The target is the ribonuclease P protein component from Flavobacteriaceae.

Target sequence: MKNRFNKTEKLKSKTLIASLFSEGQSVSAYPLRLVYLKIPLSERSQLKVGVSVPKRHFKKAVDRNHIKRLLREGYRLNKVAYFNNIETSYAFMILYIGKKGTTFDEIHTKTQRLFEAFLKKTAP

Starting minibinder sequence: DEVEEFLDAIDRSRSKHALPNFIRYVDASELDEEAIRRLARRIVRRYRHPRIRRAIEKHVVSEETRELFEELLDEA

This is the structural model for those sequences.
Amino acid sequence: MKNRFNKTEKLKSKTLIASLFSEGQSVSAYPLRLVYLKIPLSERSQLKVGVSVPKRHFKKAVDRNHIKRLLREGYRLNKVAYFNNIETSYAFMILYIGKKGTTFDEIHTKTQRLFEAFLKKTAP
Amino acid sequence: DEVEEFLDAIDRSRSKHALPNFIRYVDASELDEEAIRRLARRIVRRYRHPRIRRAIEKHVVSEETRELFEELLDEA
Repeated sequence: MKNRFNKTEKLKSKTLIASLFSEGQSVSAYPLRLVYLKIPLSERSQLKVGVSVPKRHFKKAVDRNHIKRLLREGYRLNKVAYFNNIETSYAFMILYIGKKGTTFDEIHTKTQRLFEAFLKKTAP
Repeated sequence: DEVEEFLDAIDRSRSKHALPNFIRYVDASELDEEAIRRLARRIVRRYRHPRIRRAIEKHVVSEETRELFEELLDEA
């Protein structure tokens, strides 16, 4: 089991990101929102995950990068517990919709709530 | 190029999830202000204004994003 956020897990395709927002569904656990889209199966089921912190709300790059690191840590530390047995591939975008002053504890706890909501909504 | 992909998506999308998601993207993206305004203008032109107002009310958006869409809706 690995807790790393590998390069192959990162959502980079501009076409896939546009499809994600045009066709995806969402769940929320304030201050987080997840937009997700099922994507075609590959030989290995996988997640393509991106994070976003709004530039117009957080003008300093240092502040945005700090929150992005917390979002990536939240995903990385929880992905094994929630997605180890996932049978389909998804594109994920984790959006920060909160105010200044978030903490690792808040992000970690809310990431768990977010992933629980995702699994409940996508359960067979 | 990312902006162009989204502009194409706004023009083509028929999903009921699209309008809320496009508003969410405008609200939470890392795009600069010029790009954000281009996307928002396309949304205002693509969707009926009452739908846009309901989507803003129903989904949590920042005050800045609300003000942007109100400005553009008033122009149209």

Every structure and effect described here was computed, and none was measured.

E2D/E64K/L68V was predicted to be a large loss for binding. Binder E2, in helix 1, had rested against target K14. At the other end of the chain, in helix 5, E64 had made a backbone hydrogen bond to target R56, and L68 had only grazed that arginine. The mutant could not be placed reliably on the target, so there were no new contacts to compare. Swapping an acid for a lysine beside an arginine is a plausible source of repulsion, but with three mutations at once, none could be singled out. The starting design remained the running best.

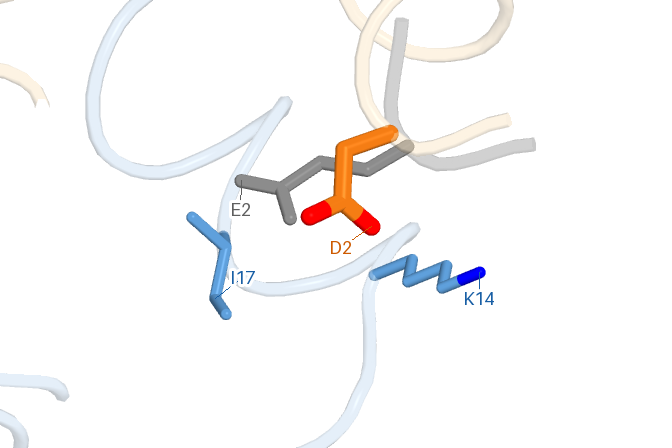
E2D near target K14 and I17, with the old side chain in gray, the new one in orange and the target's residues in blue. Dashes in these pictures mark polar contacts in a single prediction; a bond that most other predictions lack is treated as absent in the text.

The A18K mutant was expected to bind the target far less tightly than the running best. Binder A18, in helix 2, had sat against S22 on a target helix, and with lysine there the complex had no trustworthy arrangement. Alanine lets two helices approach closely, so the likely problem was a long, charged side chain in a space suited to a methyl group. The mutation was dropped.

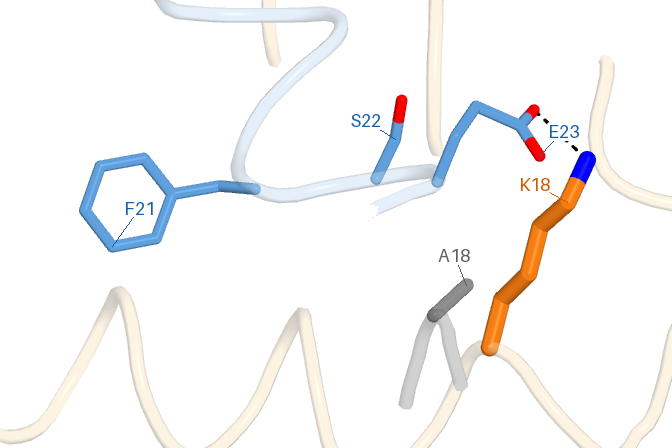
A18K with target F21, S22 and E23.

V60F was likely an improvement, going by the prediction. The valine, in a binder loop, had made only glancing contact with target R33, whereas phenylalanine lay against target Y30 and I97. Those residues offer an aromatic ring and an aliphatic side chain, and the longer residue probably helped by reaching a surface that valine had left unused. This mutant became the running best.

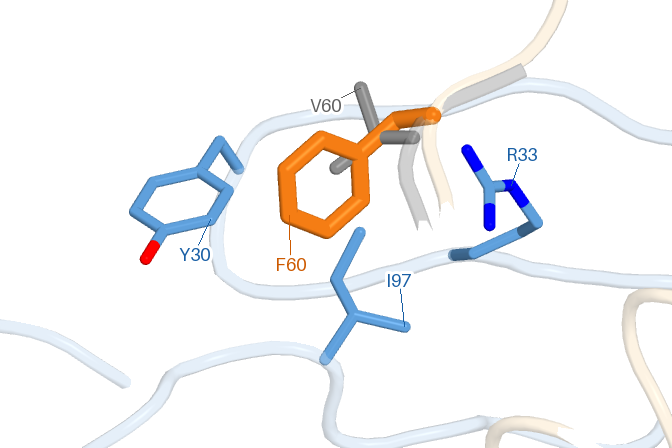
V60F with target Y30, R33 and I97.

For D1Q, the predicted outcome was a loss of affinity. The binder's first residue brushed target K14 both before and after the change, so the contacts did not explain the result. Removing a negative charge near a lysine may have cost some electrostatic attraction, which can act without close contact. D1 was kept.

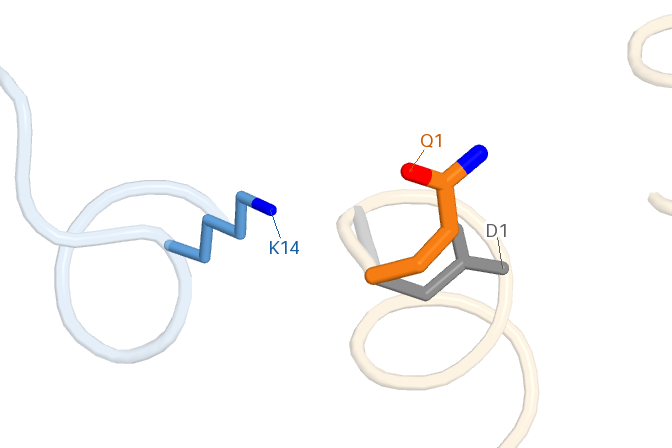
D1Q beside target K14.

In silico, E5H/F6Y/F22I lowered affinity for the target sharply. In binder helix 1, E5 had touched target K14, and F6 had covered target I17, A18 and F21. In helix 2, F22 had leaned on target F21 and S22. No dependable binding mode emerged for the mutant. It altered both phenylalanines that met target F21, adding a hydroxyl to one and replacing the other with a branched aliphatic side chain. That could have disrupted the hydrophobic patch, although the individual effects could not be separated. None of the three was carried forward.

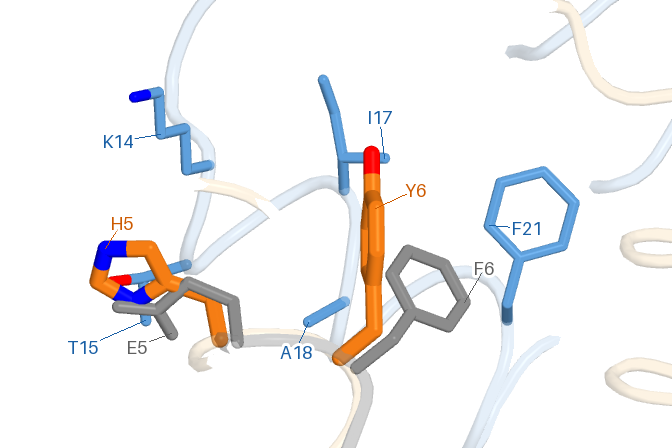
F6Y and E5H with target K14, T15, I17, A18 and F21.

With F60E, the binder's predicted affinity stayed about where it was. Glutamate gave up the phenylalanine's contact with target I97 and only skimmed target Y30. That it did about as well suggested that an aromatic ring was not essential in this loop. Its charge might have compensated, with target R33 nearby, but no salt bridge appeared to support that idea. The running best kept F60.

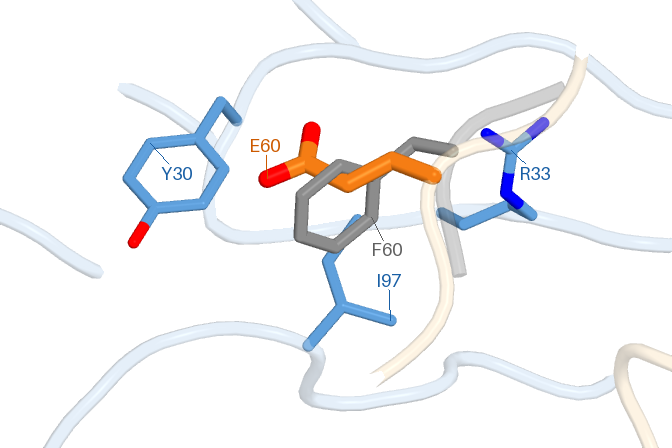
F60E with target Y30, R33 and I97.

A28G/S29T/E33L was a large loss for binding in the model. Binder A28, at the end of helix 2, had made a backbone hydrogen bond to target S52 and nestled against target L95. The following loop residue, S29, had hydrogen-bonded backbone to backbone with target K55, and E33 in helix 3 had formed a salt bridge with target R56.

Afterwards, G28 and T29 made only faint contact with the target's S52 to K55 stretch, and L33 had no consistent partner. Binder E30 also stopped leaning on target K68, and binder S62 lost its hydrogen bond to target H57. Glycine removes a methyl group and loosens the backbone, while leucine cannot pair with an arginine's charge. The whole region seemed to have let go, though no single mutation could be blamed, and the set was discarded.

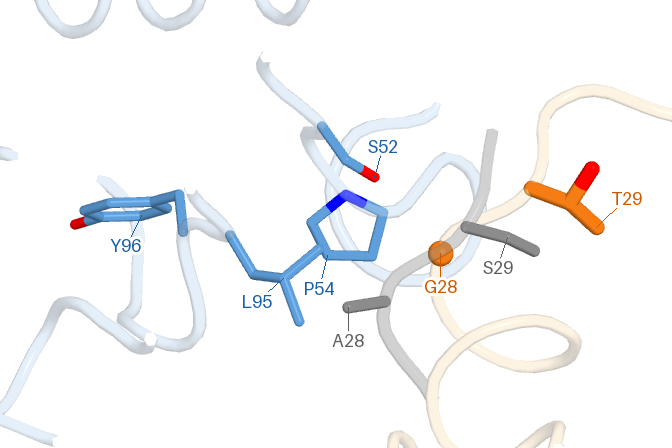
A28G and S29T with target S52, P54, L95 and Y96.

The F22M mutant was predicted to bind much more weakly than the running best. Methionine in binder helix 2 still met target S22 but no longer reached target F21. Next door, binder N21 lost its hydrogen bond to the backbone of target F21, and a new one from binder S13 to target E23 evidently did not make up for it. Hydrophobicity alone seemed insufficient here, perhaps because a flexible chain could not replace a flat, rigid ring. F22 stayed.

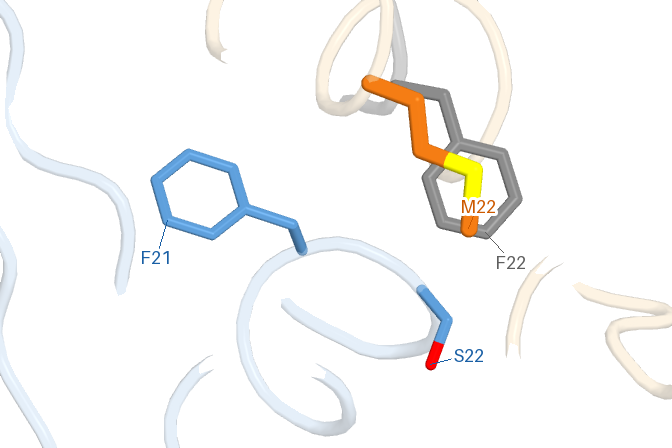
F22M with target F21 and S22.

R24Y looked like an improvement in predicted binding. Binder R24, in helix 2, had hydrogen-bonded to target S26, but it had also pressed against R33 on a target strand, putting two positive charges close together. Tyrosine gave up the hydrogen bond and kept the contact with R33. Relief of the repulsion was the likely benefit, and an aromatic ring is also a good neighbor for an arginine. The mutation joined V60F in the running best.

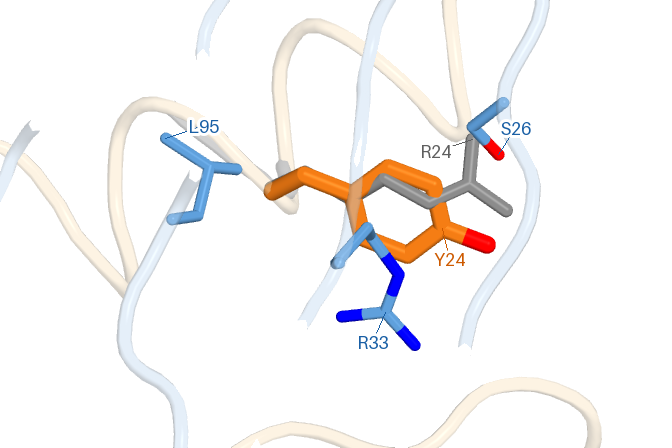
R24Y with target S26, R33 and L95.

For F6I, the predicted outcome was essentially no change in affinity. The smaller side chain in binder helix 1 held on to target A18 but lost target I17 and F21. Binder E2 picked up contact with I17, while farther away binder E64 lost a hydrogen bond to target H57. This site apparently tolerated a smaller hydrophobic residue, possibly because a neighbor covered some of the vacated surface. The running best was unchanged.

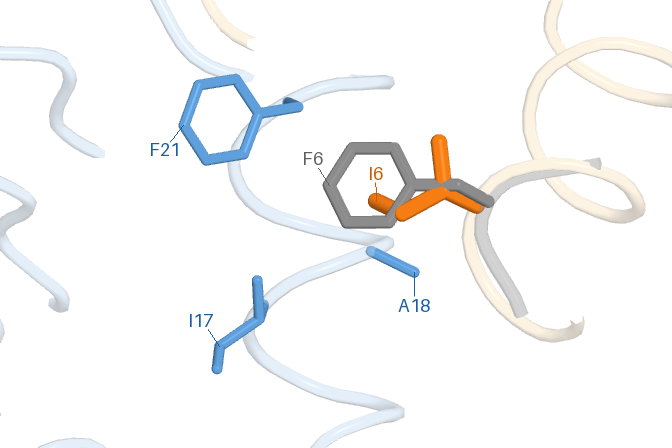
F6I with target I17, A18 and F21.

In silico, F60Q did not appreciably alter affinity for the target. Glutamine in the binder loop stayed against target Y30, lost target I97 and gained a backbone hydrogen bond to target R33. Binder E64 also settled against target H57. Phenylalanine, glutamate and glutamine had now performed similarly, which suggested that reaching beyond valine mattered more than a particular chemistry. F60 remained for the next mutant.

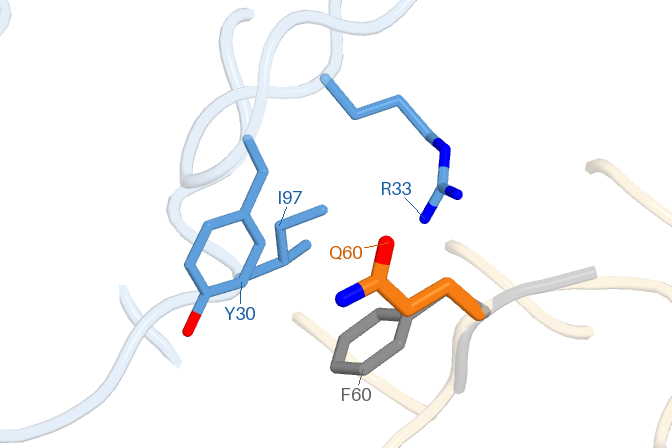
F60Q with target Y30, R33 and I97.

With E2S, the binder's computed affinity held roughly steady. Serine in helix 1 touched target K14 just as glutamate had, so neither the length nor the charge of this side chain seemed important. An acid near a lysine need not contribute much, particularly at a solvent-exposed helix end. E2 was retained.

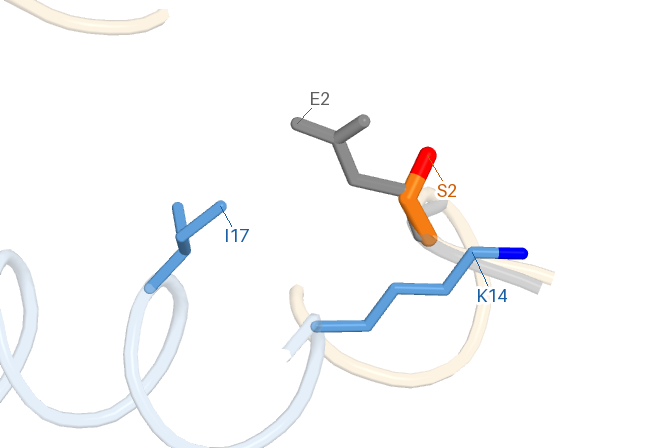
E2S with target K14 and I17.

F6I/L31Q/F60E was a predicted gain for binding. In binder helix 1, I6 contacted target A18 and F21, and E2 took over the contact with target I17. Loop residue 31 only grazed target K55, whether leucine or glutamine. In the later loop, E60 lay against target Y30 and made a backbone hydrogen bond to target R33, giving up target I97. Binder E64 gained contact with target H57, while binder S29 lost its backbone hydrogen bond to target K55.

F6I and F60E had each been about neutral alone, though F60E had been tried before R24Y was present. L31Q was never tested by itself. The gain could have come from the glutamine or from the combination, and the contacts did not settle which. All three mutations entered the running best.

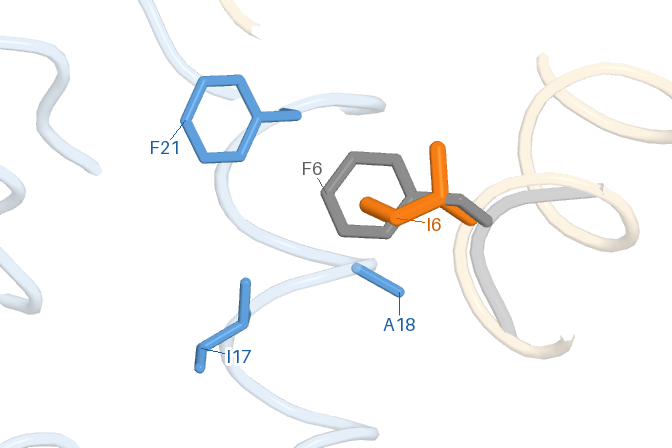
F6I with target I17, A18 and F21.

The F22Y mutant was expected to bind far less tightly than the running best. Tyrosine only added a hydroxyl to the helix 2 ring that had rested on target F21 and S22, yet the model could no longer dock the binder with any certainty. There may have been no room for the oxygen, or no partner for it once buried. Together with the methionine result, this pointed to a site closely matched to phenylalanine, which was kept.

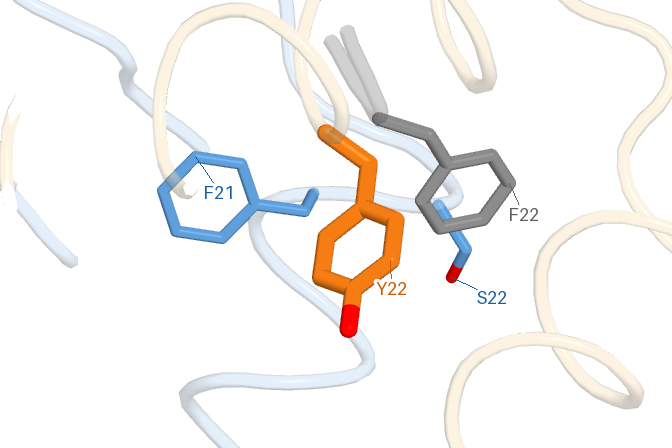
F22Y laid onto the earlier design's pose, with target F21 and S22.

A28I was likely a major setback for modelled binding. Isoleucine at the end of binder helix 2 touched target S52, P54 and L95, but the backbone hydrogen bond to S52 disappeared. Contacts also shifted elsewhere. Binder I6 lost target F21, and binder E30 lost its contact and salt bridge with target R64. Binder Y24 reached target I97, while binder E64 met target R56 and formed a salt bridge with target K59. The branched side chain probably pushed the binder out of its close fit, at a cost the new contacts did not repay. A28 stayed.

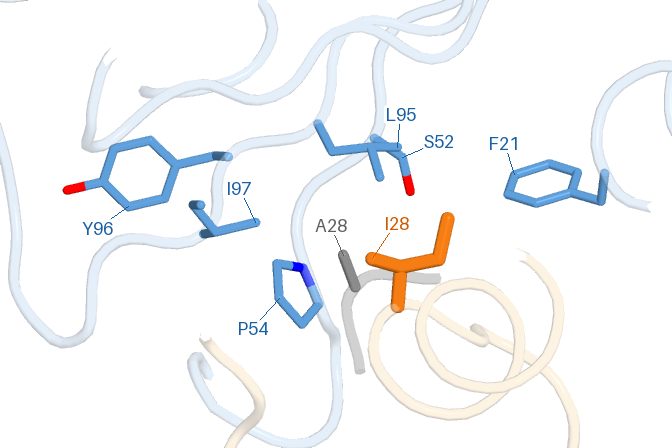
A28I with target F21, S52, P54, L95, Y96 and I97.

For P20I, the predicted outcome was about the same affinity. Neither residue at this position in binder helix 2 made lasting contact with the target. A hydrogen bond that binder Y24 had by then formed to target R33 was lost, as was the close contact of binder E30 with target R64, without apparent cost. Replacing a proline can change a helix's geometry, but it brought no advantage here and was not adopted.

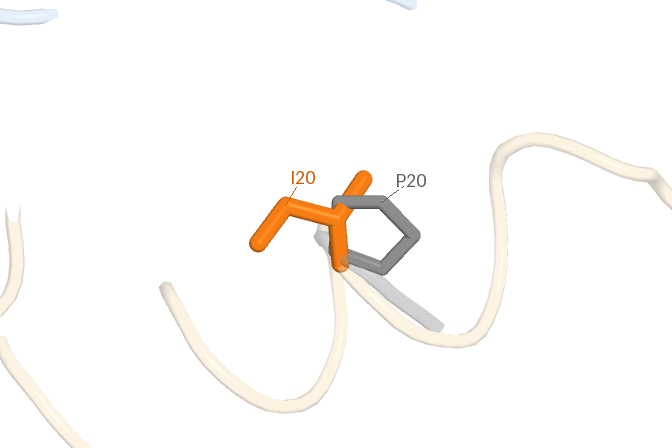
P20I, with no target residue close enough to be drawn.

In silico, E5H/R42A/Y47F left affinity for the target more or less unaltered. Histidine in binder helix 1 kept the glutamate's contact with target K14. Position 42 in helix 3 and position 47 in a loop did not engage the target before or after. Binder S13 lost its hydrogen bond to the backbone of target S22, and binder S15 came away from target E23. The tolerance of E5H here hinted that F6Y or F22I had caused the earlier triple mutant's drop. The running best did not change.

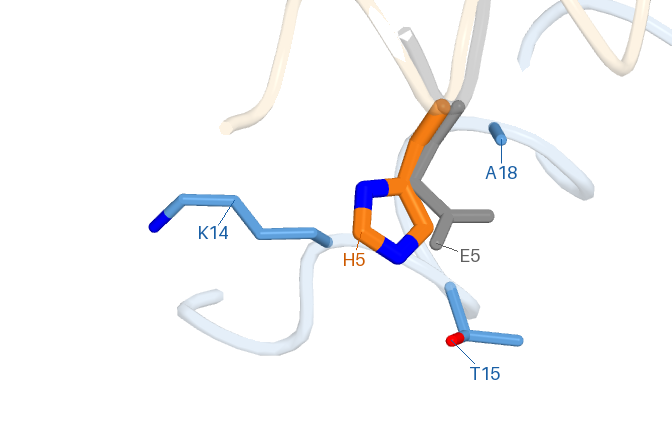
E5H with target K14, T15 and A18.

With A28M, the binder's predicted affinity fell steeply. The alanine's backbone hydrogen bond to target S52 and its fit against target L95 gave way to a complex too uncertain to interpret. Methionine is unbranched and more adaptable than isoleucine, so the poor showing of both suggested that the end of binder helix 2 simply lacked room for a larger residue. Alanine was kept again.

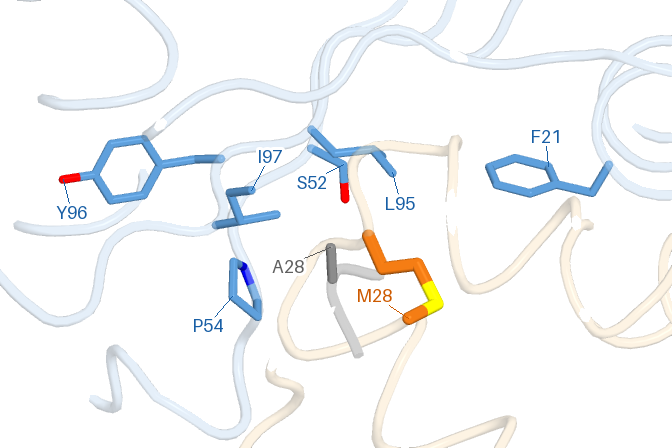
A28M laid onto the earlier design's pose, with target F21, S52, P54, L95, Y96 and I97.

I36L was predicted to be about neutral for binding. Both isomers lay against target R56 from binder helix 3, which suggested that the exact branching mattered little. The hydrogen bond from binder Y24 to target R33 and the contact of binder E64 with target H57 dropped out, with no clear penalty. I36 was retained.

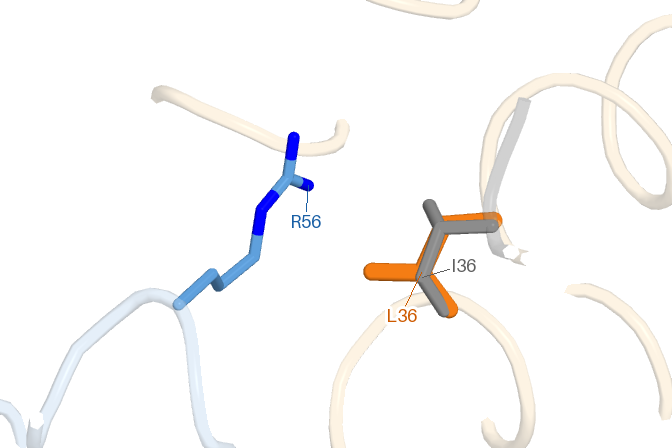
I36L beside target R56.

The best design overall was therefore F6I/R24Y/L31Q/V60E relative to the start. It had a confidently modelled interface and was predicted to bind far better than the starting design.

Final sequence: DEVEEILDAIDRSRSKHALPNFIYYVDASEQDEEAIRRLARRIVRRYRHPRIRRAIEKHEVSEETRELFEELLDEA

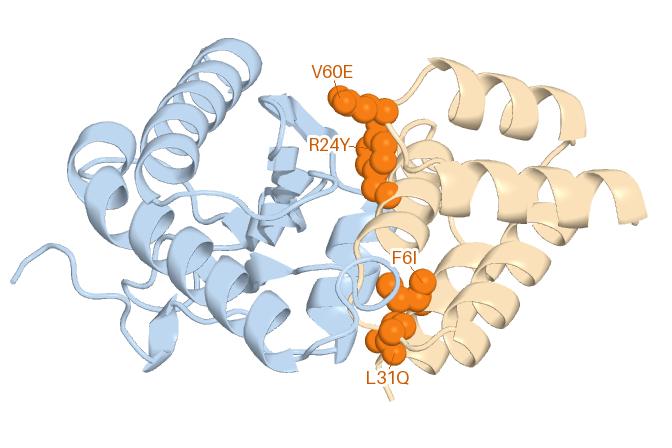
The whole final complex, with the target in pale blue, the binder in pale orange and the side chains that differ from the start as orange spheres.

The predictions favored a binder anchored by a closely fitting helix 2. That meant phenylalanine at binder position 22 against target F21 and S22, alanine at 18 facing target S22, and alanine at 28 beside target S52 and L95. Binder N21 and Y25 also engaged target F21, though neither was varied. Near target R33, tyrosine was favored over arginine at binder position 24. Position 60 seemed to prefer a longer side chain than valine, polar or aromatic, directed toward target Y30, and position 6 accepted either phenylalanine or isoleucine.

Around this core, the favored design kept D1 and paired binder E30 with target R64 and K68, and binder E33 with target R56, although those salt bridges were never tested in isolation. Binder positions 2, 5, 20 and 36 tolerated at least some change. The predictions argued against putting a positive charge next to the target's arginines, enlarging either of those two helix 2 alanines, or replacing F22, even with a close chemical relative.